# Side chains at a nanobody interface with a VOC family protein

The starting design was a 126-residue nanobody (VHH) set against a VOC family protein from Acidobacteriota, possibly one domain of it. Residues are numbered sequentially along each chain. All structures and changes in binding described here were computed, and none was measured.

Target: MAKLPFVHLELTTPDLAAAKAFYGELCGWTYQDHQMPVGVYSIFQTDSGPGGGMFTMPGAPTQWTPYVGVENLKESTDKAVSLGAKLLHGDTVEGMGAFSILLDPTGAMFALWEPKTA

Starting nanobody: EVQLVESGGGLVQAGDSLRLSCTASGRLSDDDRMAWFRQAPGKEREFVSVINLGRGDTDYADSVRGRFSISADSAKNTVYLQMNSLKPEDTAVYYCAVYNVSEGGTYSYLLKNVHWGQGTQVTVSS

Predicted starting complex, target first:
Amino acid sequence: MAKLPFVHLELTTPDLAAAKAFYGELCGWTYQDHQMPVGVYSIFQTDSGPGGGMFTMPGAPTQWTPYVGVENLKESTDKAVSLGAKLLHGDTVEGMGAFSILLDPTGAMFALWEPKTA
Amino acid sequence: EVQLVESGGGLVQAGDSLRLSCTASGRLSDDDRMAWFRQAPGKEREFVSVINLGRGDTDYADSVRGRFSISADSAKNTVYLQMNSLKPEDTAVYYCAVYNVSEGGTYSYLLKNVHWGQGTQVTVSS
Repeated sequence: MAKLPFVHLELTTPDLAAAKAFYGELCGWTYQDHQMPVGVYSIFQTDSGPGGGMFTMPGAPTQWTPYVGVENLKESTDKAVSLGAKLLHGDTVEGMGAFSILLDPTGAMFALWEPKTA
Repeated sequence: EVQLVESGGGLVQAGDSLRLSCTASGRLSDDDRMAWFRQAPGKEREFVSVINLGRGDTDYADSVRGRFSISADSAKNTVYLQMNSLKPEDTAVYYCAVYNVSEGGTYSYLLKNVHWGQGTQVTVSS
């Protein structure tokens, strides 16, 4: 049975500048910023693990969300639900792939990600 | 579907006050956030202020803190932005936005569920 990887870690933060400064100093992360309809999405890379993103949506919950890579989103999502997860939301990201946002049976939020095939 | 209409923009002089309104045509809930963003010519849209419709908590961008005040009238489905001590740097199109956070705050969820108004122009002459 394959041990599936984390592929993205996403921080939702009330203060993107403060978060970038904190993790930049603590972890040595540097950022590639992308302008999006609701503000900046800051992408960071790590040397030997998954990278991630950070963004601000004012008034939204402050959280880290892990994304687990899968080969087939529907199959993995159906399996997660059969194991007691709750599916919250799923959609496609045009040109990039598809995702499901879930709560595991203990109430922790995580996501499944299927990248678009090349 | 929620529709938002902003009003109250106009041309004013530095030091003046102006009050923006944003009225929602759809149902709003305690898990909704209503916010003001602005976009000056040649610049990216930036956050101005947000109100938590359930708890009444507010927050502001540093550039407007102490000068701007956000409030809500739930009976009228309306949010207000009181803008005091206006500066030429406040010149922008002001957009109302609403987004629901009941299913968390991931970027993909929020991006799909933000509703924007059409904008109202505020021009502050020196």

The nanobody made most of its contacts through CDR3. The backbone of binder G105 and Y107 hydrogen-bonded to target T12 and E10, while the Y107 ring lay against target M36, Y41 and F55. Neighboring CDR3 residues reached target T65, H89, F99 and I101, and binder K112 formed a salt bridge with target D91. The target loop from M57 to P61 was held by binder R33, F47, V50, Y99 and V101.

Each design below was made from the best one so far, the working design, and compared with it.

## 1. E103G/Y107V

With E103G/Y107V, both in CDR3, computed binding went up. Binder position 103 stayed at the fringe, near target L88 and M109. Valine at 107 kept the backbone hydrogen bond to target E10 and the contacts with M36, Y41 and F55, and also rested against E10. This hydrophobic patch apparently did not require an aromatic partner. Neither replacement could be credited alone, and both were carried forward.

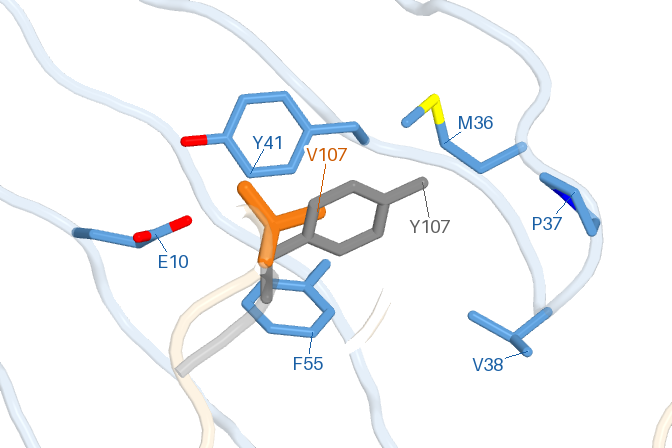
Y107V among target E10, M36, Y41 and F55, with the old side chain gray, the new one orange and target residues blue. Only one of the repeated predictions is pictured each time, with dashes for its possible hydrogen bonds; a bond that most other predictions lack is treated as absent in the text.

## 2. R33Y

The CDR1 replacement R33Y was computed to be favorable. Like arginine, tyrosine lay against target G59 and hydrogen-bonded to its backbone. Binder V101 also reached G59, while binder K112 lost its salt bridge. A stiffer, uncharged side chain may suit this loop, though the contacts gave no clear explanation. Y33 joined the working design.

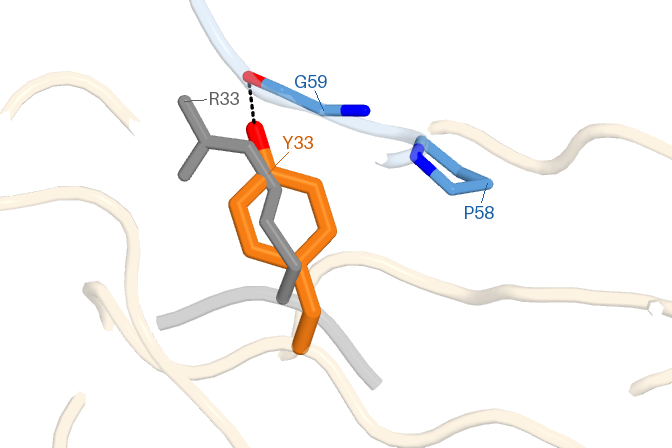
R33Y beside target P58 and G59.

## 3. S108P

Computed binding fell sharply with S108P. In the working design, this CDR3 serine hydrogen-bonded to target Y67 and touched F99. Proline contacted both but made no hydrogen bond. It has neither a hydroxyl nor a backbone NH, and it restricts the backbone, any of which could have contributed. Serine stayed.

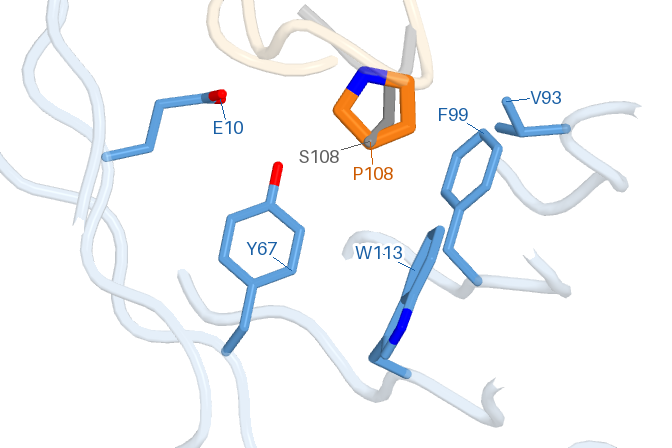
S108P with target Y67, V93 and F99.

## 4. S102G/G105S

The CDR3 pair S102G/G105S was computed to be unfavorable. Binder position 102 only grazed target L88 before and after. Serine at 105 came near more of the target, including P61 and Q63, without forming a firm contact. Extra flexibility at 102 or a poorly satisfied hydroxyl at 105 might have been the cost. Neither was kept.

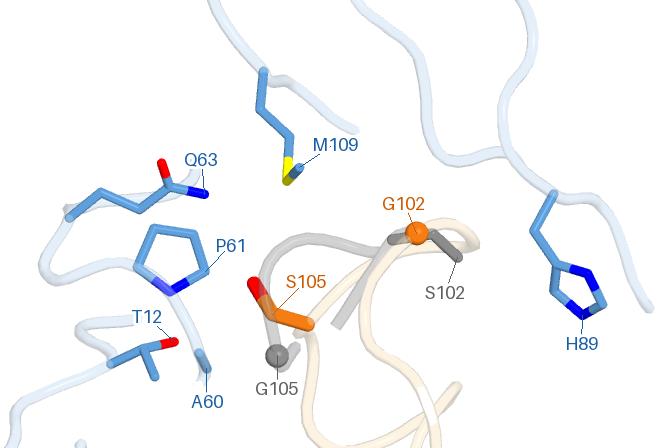
S102G/G105S near target T12, A60, P61, Q63 and M109.

## 5. Y99R/Y109L

Y99R/Y109L sent computed binding far down. In CDR3, binder Y99 had rested on target M57 and hydrogen-bonded to the backbone of P58, and binder Y109 had lain against target H89. The variant could not be placed reliably on the target, so its contacts were unknown. Two aromatic rings had gone at once, and the working design retained both.

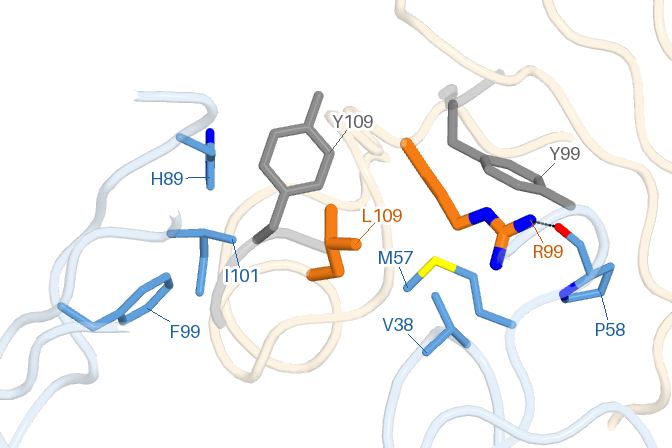
Y99R/Y109L with target M57, P58 and H89.

## 6. T106D

On its own, T106D was computed to be strongly unfavorable. The CDR3 threonine had sat against target T65 and I101, and with aspartate no dependable binding arrangement emerged. Burying a carboxylate beside isoleucine would mean shedding water with little compensation, a plausible cause. The replacement was dropped.

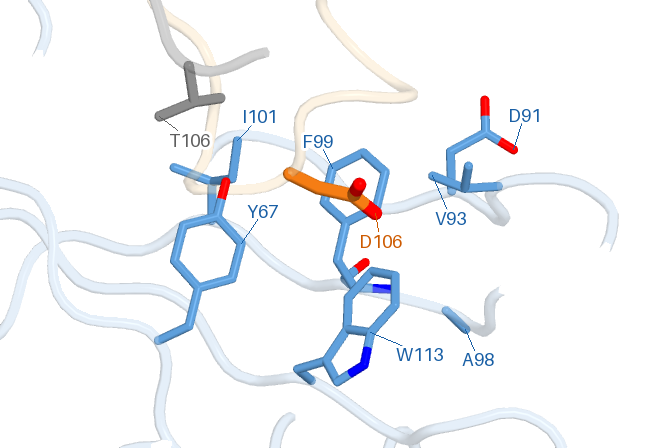
T106D laid onto the earlier design's pose, near target Y67, F99 and I101.

## 7. V107L

V107L left computed binding essentially unchanged. Leucine preserved the backbone hydrogen bond to target E10 and the contacts with Y41 and F55, but no longer pressed against E10 or M36. Elsewhere, binder K112 regained its salt bridge. The patch seemed to accept either aliphatic side chain, and the working design kept valine.

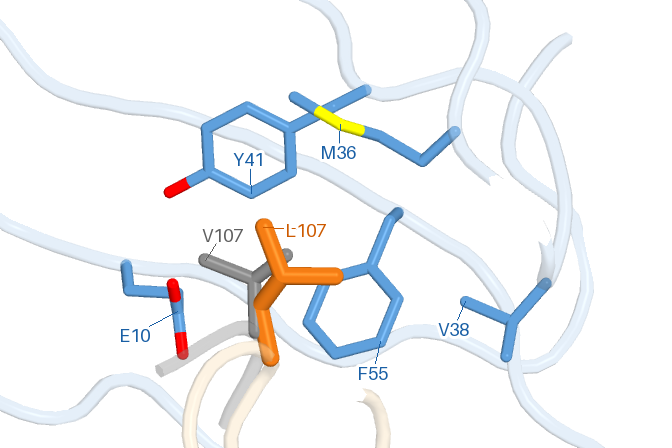
V107L facing target E10, M36, Y41 and F55.

## 8. G103E/V107F

Computed binding went down with G103E/V107F. The restored glutamate only brushed target L88 and H89. Phenylalanine kept the backbone hydrogen bond and the hydrophobic contacts at binder position 107 and added target V38, but binder S108 lost its hydrogen bond to target Y67. The pair reversed the direction of design 1, again without separating the two positions, and was set aside.

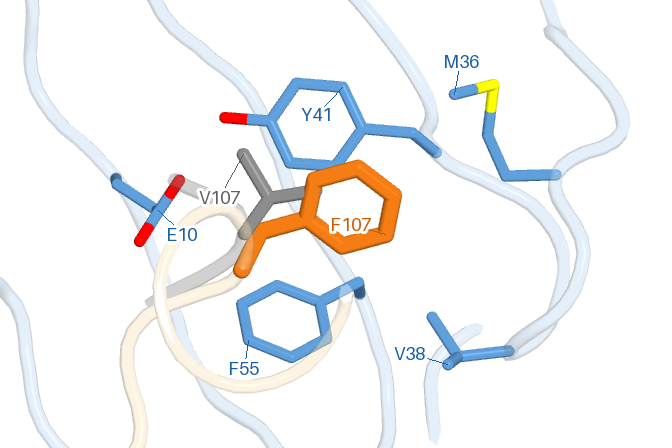
V107F among target M36, V38, Y41 and F55.

## 9. V101F/V107L

Together, V101F/V107L raised computed binding. Valine at CDR3 position 101 had touched target G59 and A60, and phenylalanine extended this to M57 and P61. Binder G105 also recovered its backbone hydrogen bond to target T12. Leucine at 107 made the same contacts as in design 7, where it was neutral, so the gain probably came from the ring covering more of the target loop. Both entered the working design.

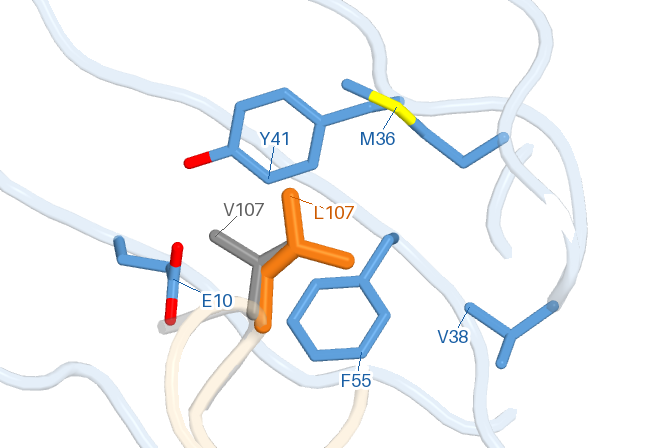
V107L beside target E10, M36, Y41 and F55.

## 10. T106Y/S108T

T106Y/S108T proved strongly unfavorable in the computation. Tyrosine at binder position 106 left target T65, lay against F99 and I101, and hydrogen-bonded to H89. Threonine at 108 touched target V93 and F99 but lacked serine's hydrogen bond to Y67. The added bulk may have disturbed a close fit, although the blame could not be divided. Neither was retained.

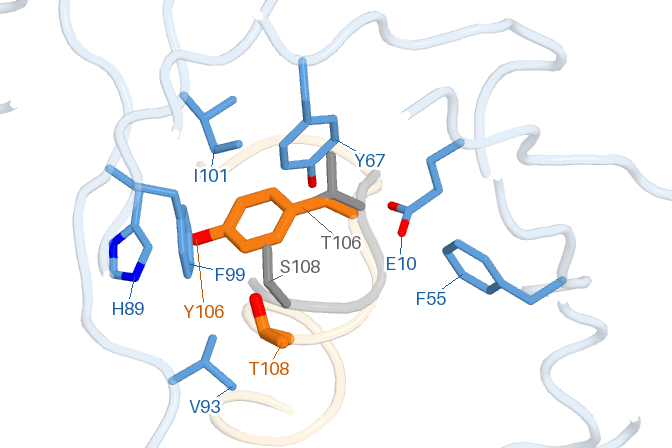
T106Y/S108T with target Y67, H89, V93, F99 and I101.

## 11. G104R

G104R lowered computed binding. The CDR3 glycine had made only glancing contact with target L88 and M109, whereas arginine lay against L88 without finding a charged partner. The loop may need glycine's backbone freedom here, or the charge may have suited this nonpolar edge poorly. Glycine remained.

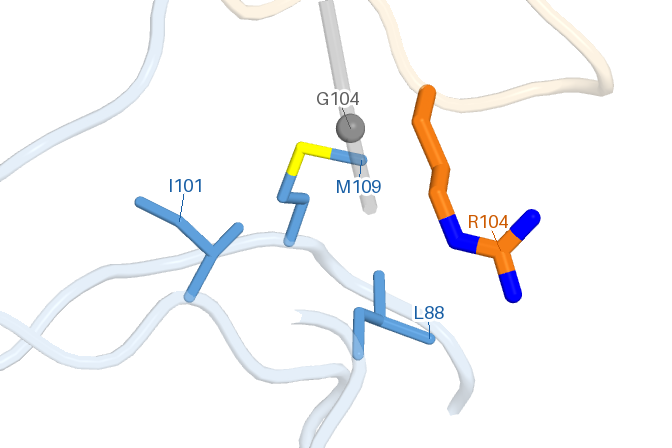
G104R near target L88, I101 and M109.

## 12. F101I/K112G

A large drop in computed binding followed F101I/K112G. Isoleucine at binder position 101 kept target G59 and A60 but gave up M57 and P61, much like the earlier valine. Glycine at 112 removed the salt bridge to target D91, and binder G105 lost its hydrogen bond to target T12. Either replacement could have been costly, and both were discarded.

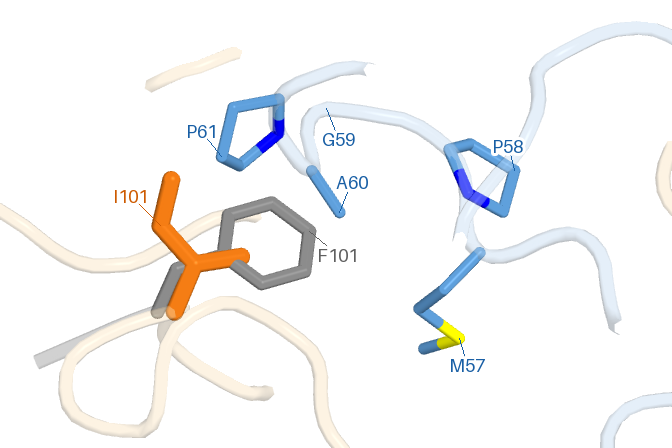
F101I against the target loop from M57 to P61.

## 13. Y99W/Y109L

Y99W/Y109L was computed to be highly unfavorable. Tryptophan at binder position 99 kept the contact with target M57 and the hydrogen bond to P58, and leucine at 109 still touched target H89. However, binder Y33 lost its hydrogen bond to target G59, perhaps displaced by the larger ring. Y109L, shared with design 5, could also have been responsible. The working design was unchanged.

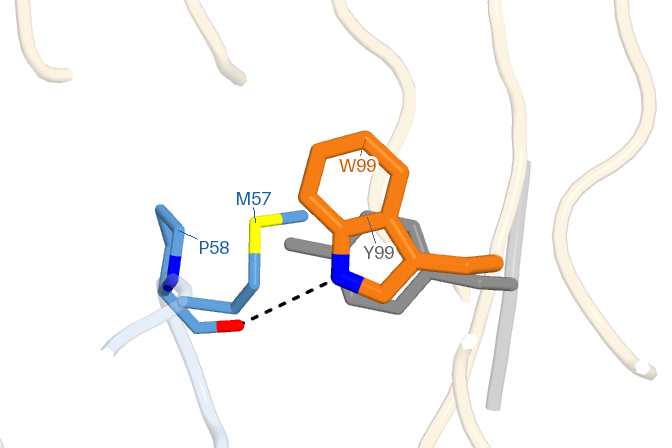
Y99W beside target M57 and P58.

## 14. Y99D

With Y99D alone, computed binding went down steeply, and the complex could not be modelled with confidence. Aspartate is short and charged, and probably could neither cover target M57 nor reach the P58 backbone as tyrosine did. This design isolated the importance of binder position 99, where tyrosine was kept.

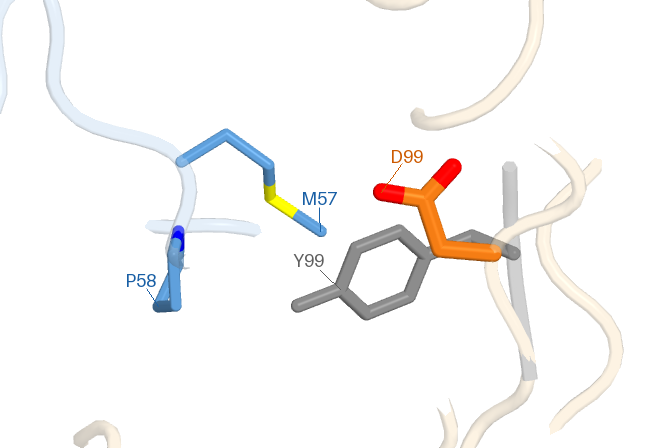
Y99D laid onto the earlier design's pose, beside target M57 and P58.

## 15. Y109F/N113T

The combination Y109F/N113T reduced computed binding. Phenylalanine still lay against target H89, while threonine lost the faint contact that binder N113 had with that histidine. The tyrosine hydroxyl or the asparagine may have supported CDR3, but these small contact changes did not explain the decline. Neither replacement was adopted.

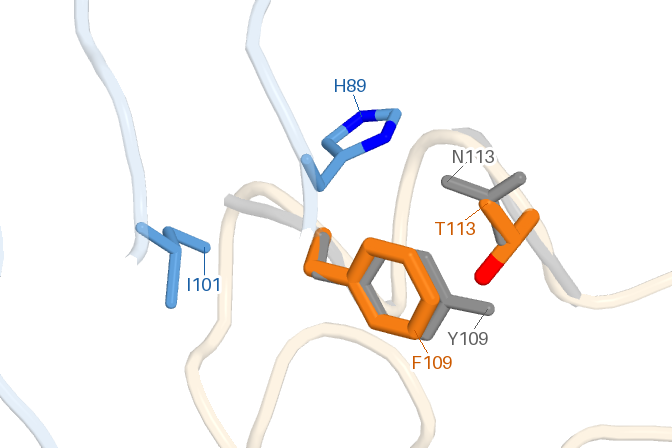
Y109F/N113T near target H89 and I101.

## 16. G105A

Computed binding rose with G105A. Alanine kept the backbone hydrogen bond to target T12 and added contact with P61. Its methyl group probably filled a small nonpolar space and may have steadied CDR3. Unlike the serine tried alongside S102G in design 4, it brought no hydroxyl to satisfy. A105 was carried forward.

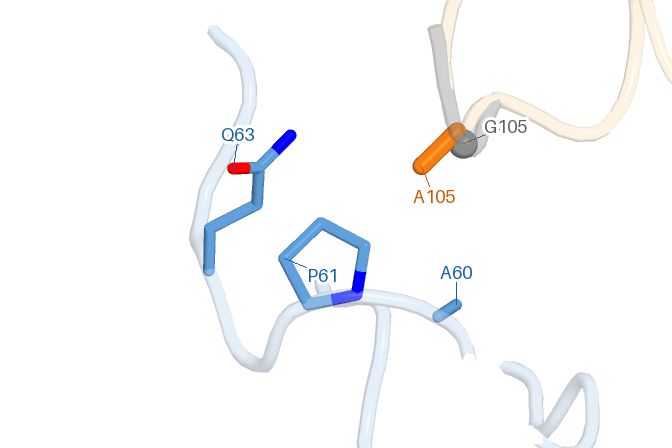
G105A beside target A60, P61 and Q63.

## 17. T106L

T106L was computed to be very unfavorable. The nanobody shifted, and leucine met target H8 and W113 instead of threonine's partners, T65 and I101. Binder A105 exchanged its hydrogen bond to target T12 for one to Y67, and binder F101 left target G59. With aspartate and tyrosine, this suggested a site needing a compact, uncharged residue rather than simply a hydrophobic one. Threonine stayed.

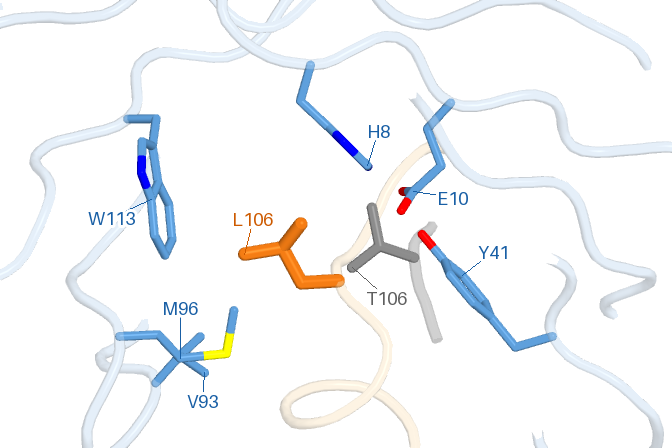
T106L with the old binder laid onto the new pose, near target H8, E10, Y41 and W113.

## What this target wants from a binder

The best design overall was design 16, carrying R33Y/V101F/E103G/G105A/Y107L relative to the start. Its computed binding was far above the starting design's, and its interface was predicted with confidence.

Final nanobody: EVQLVESGGGLVQAGDSLRLSCTASGRLSDDDYMAWFRQAPGKEREFVSVINLGRGDTDYADSVRGRFSISADSAKNTVYLQMNSLKPEDTAVYYCAVYNFSGGATLSYLLKNVHWGQGTQVTVSS

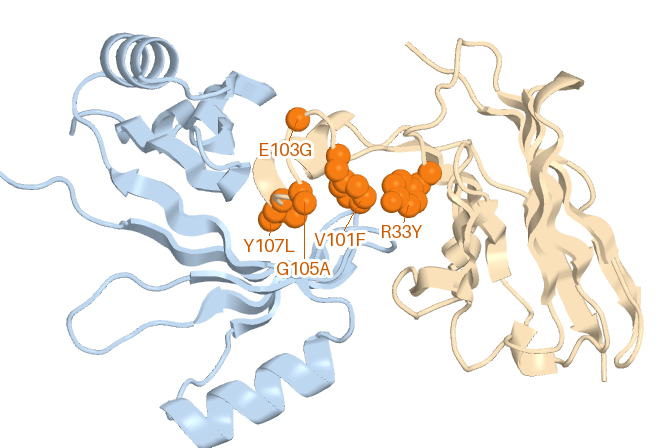
The final complex, with the target pale blue, the binder pale orange and side chains that differ from the start as orange spheres.

The predictions favored aromatic side chains around the target's M57 to P61 loop: binder Y33 and Y99 for both surface contact and hydrogen bonds to its backbone, and F101 to span it.

In the middle of CDR3, they favored small residues: glycine at binder 104, alanine at 105 beside target P61, threonine at 106 against target T65 and I101, and serine at 108 bonded to target Y67. Binder 107 accepted valine or leucine against target Y41 and F55, while the backbone at 105 and 107 held target T12 and E10. Binder G103, Y109 and K112 also featured in the best design, but were changed only in pairs, leaving their individual value uncertain.

The predictions argued against aspartate at binder 99 or 106, larger side chains at 106, proline at 108 and arginine at 104. Added contacts alone were a poor guide, and tended to accompany better computed binding when the existing pose and its hydrogen bonds survived.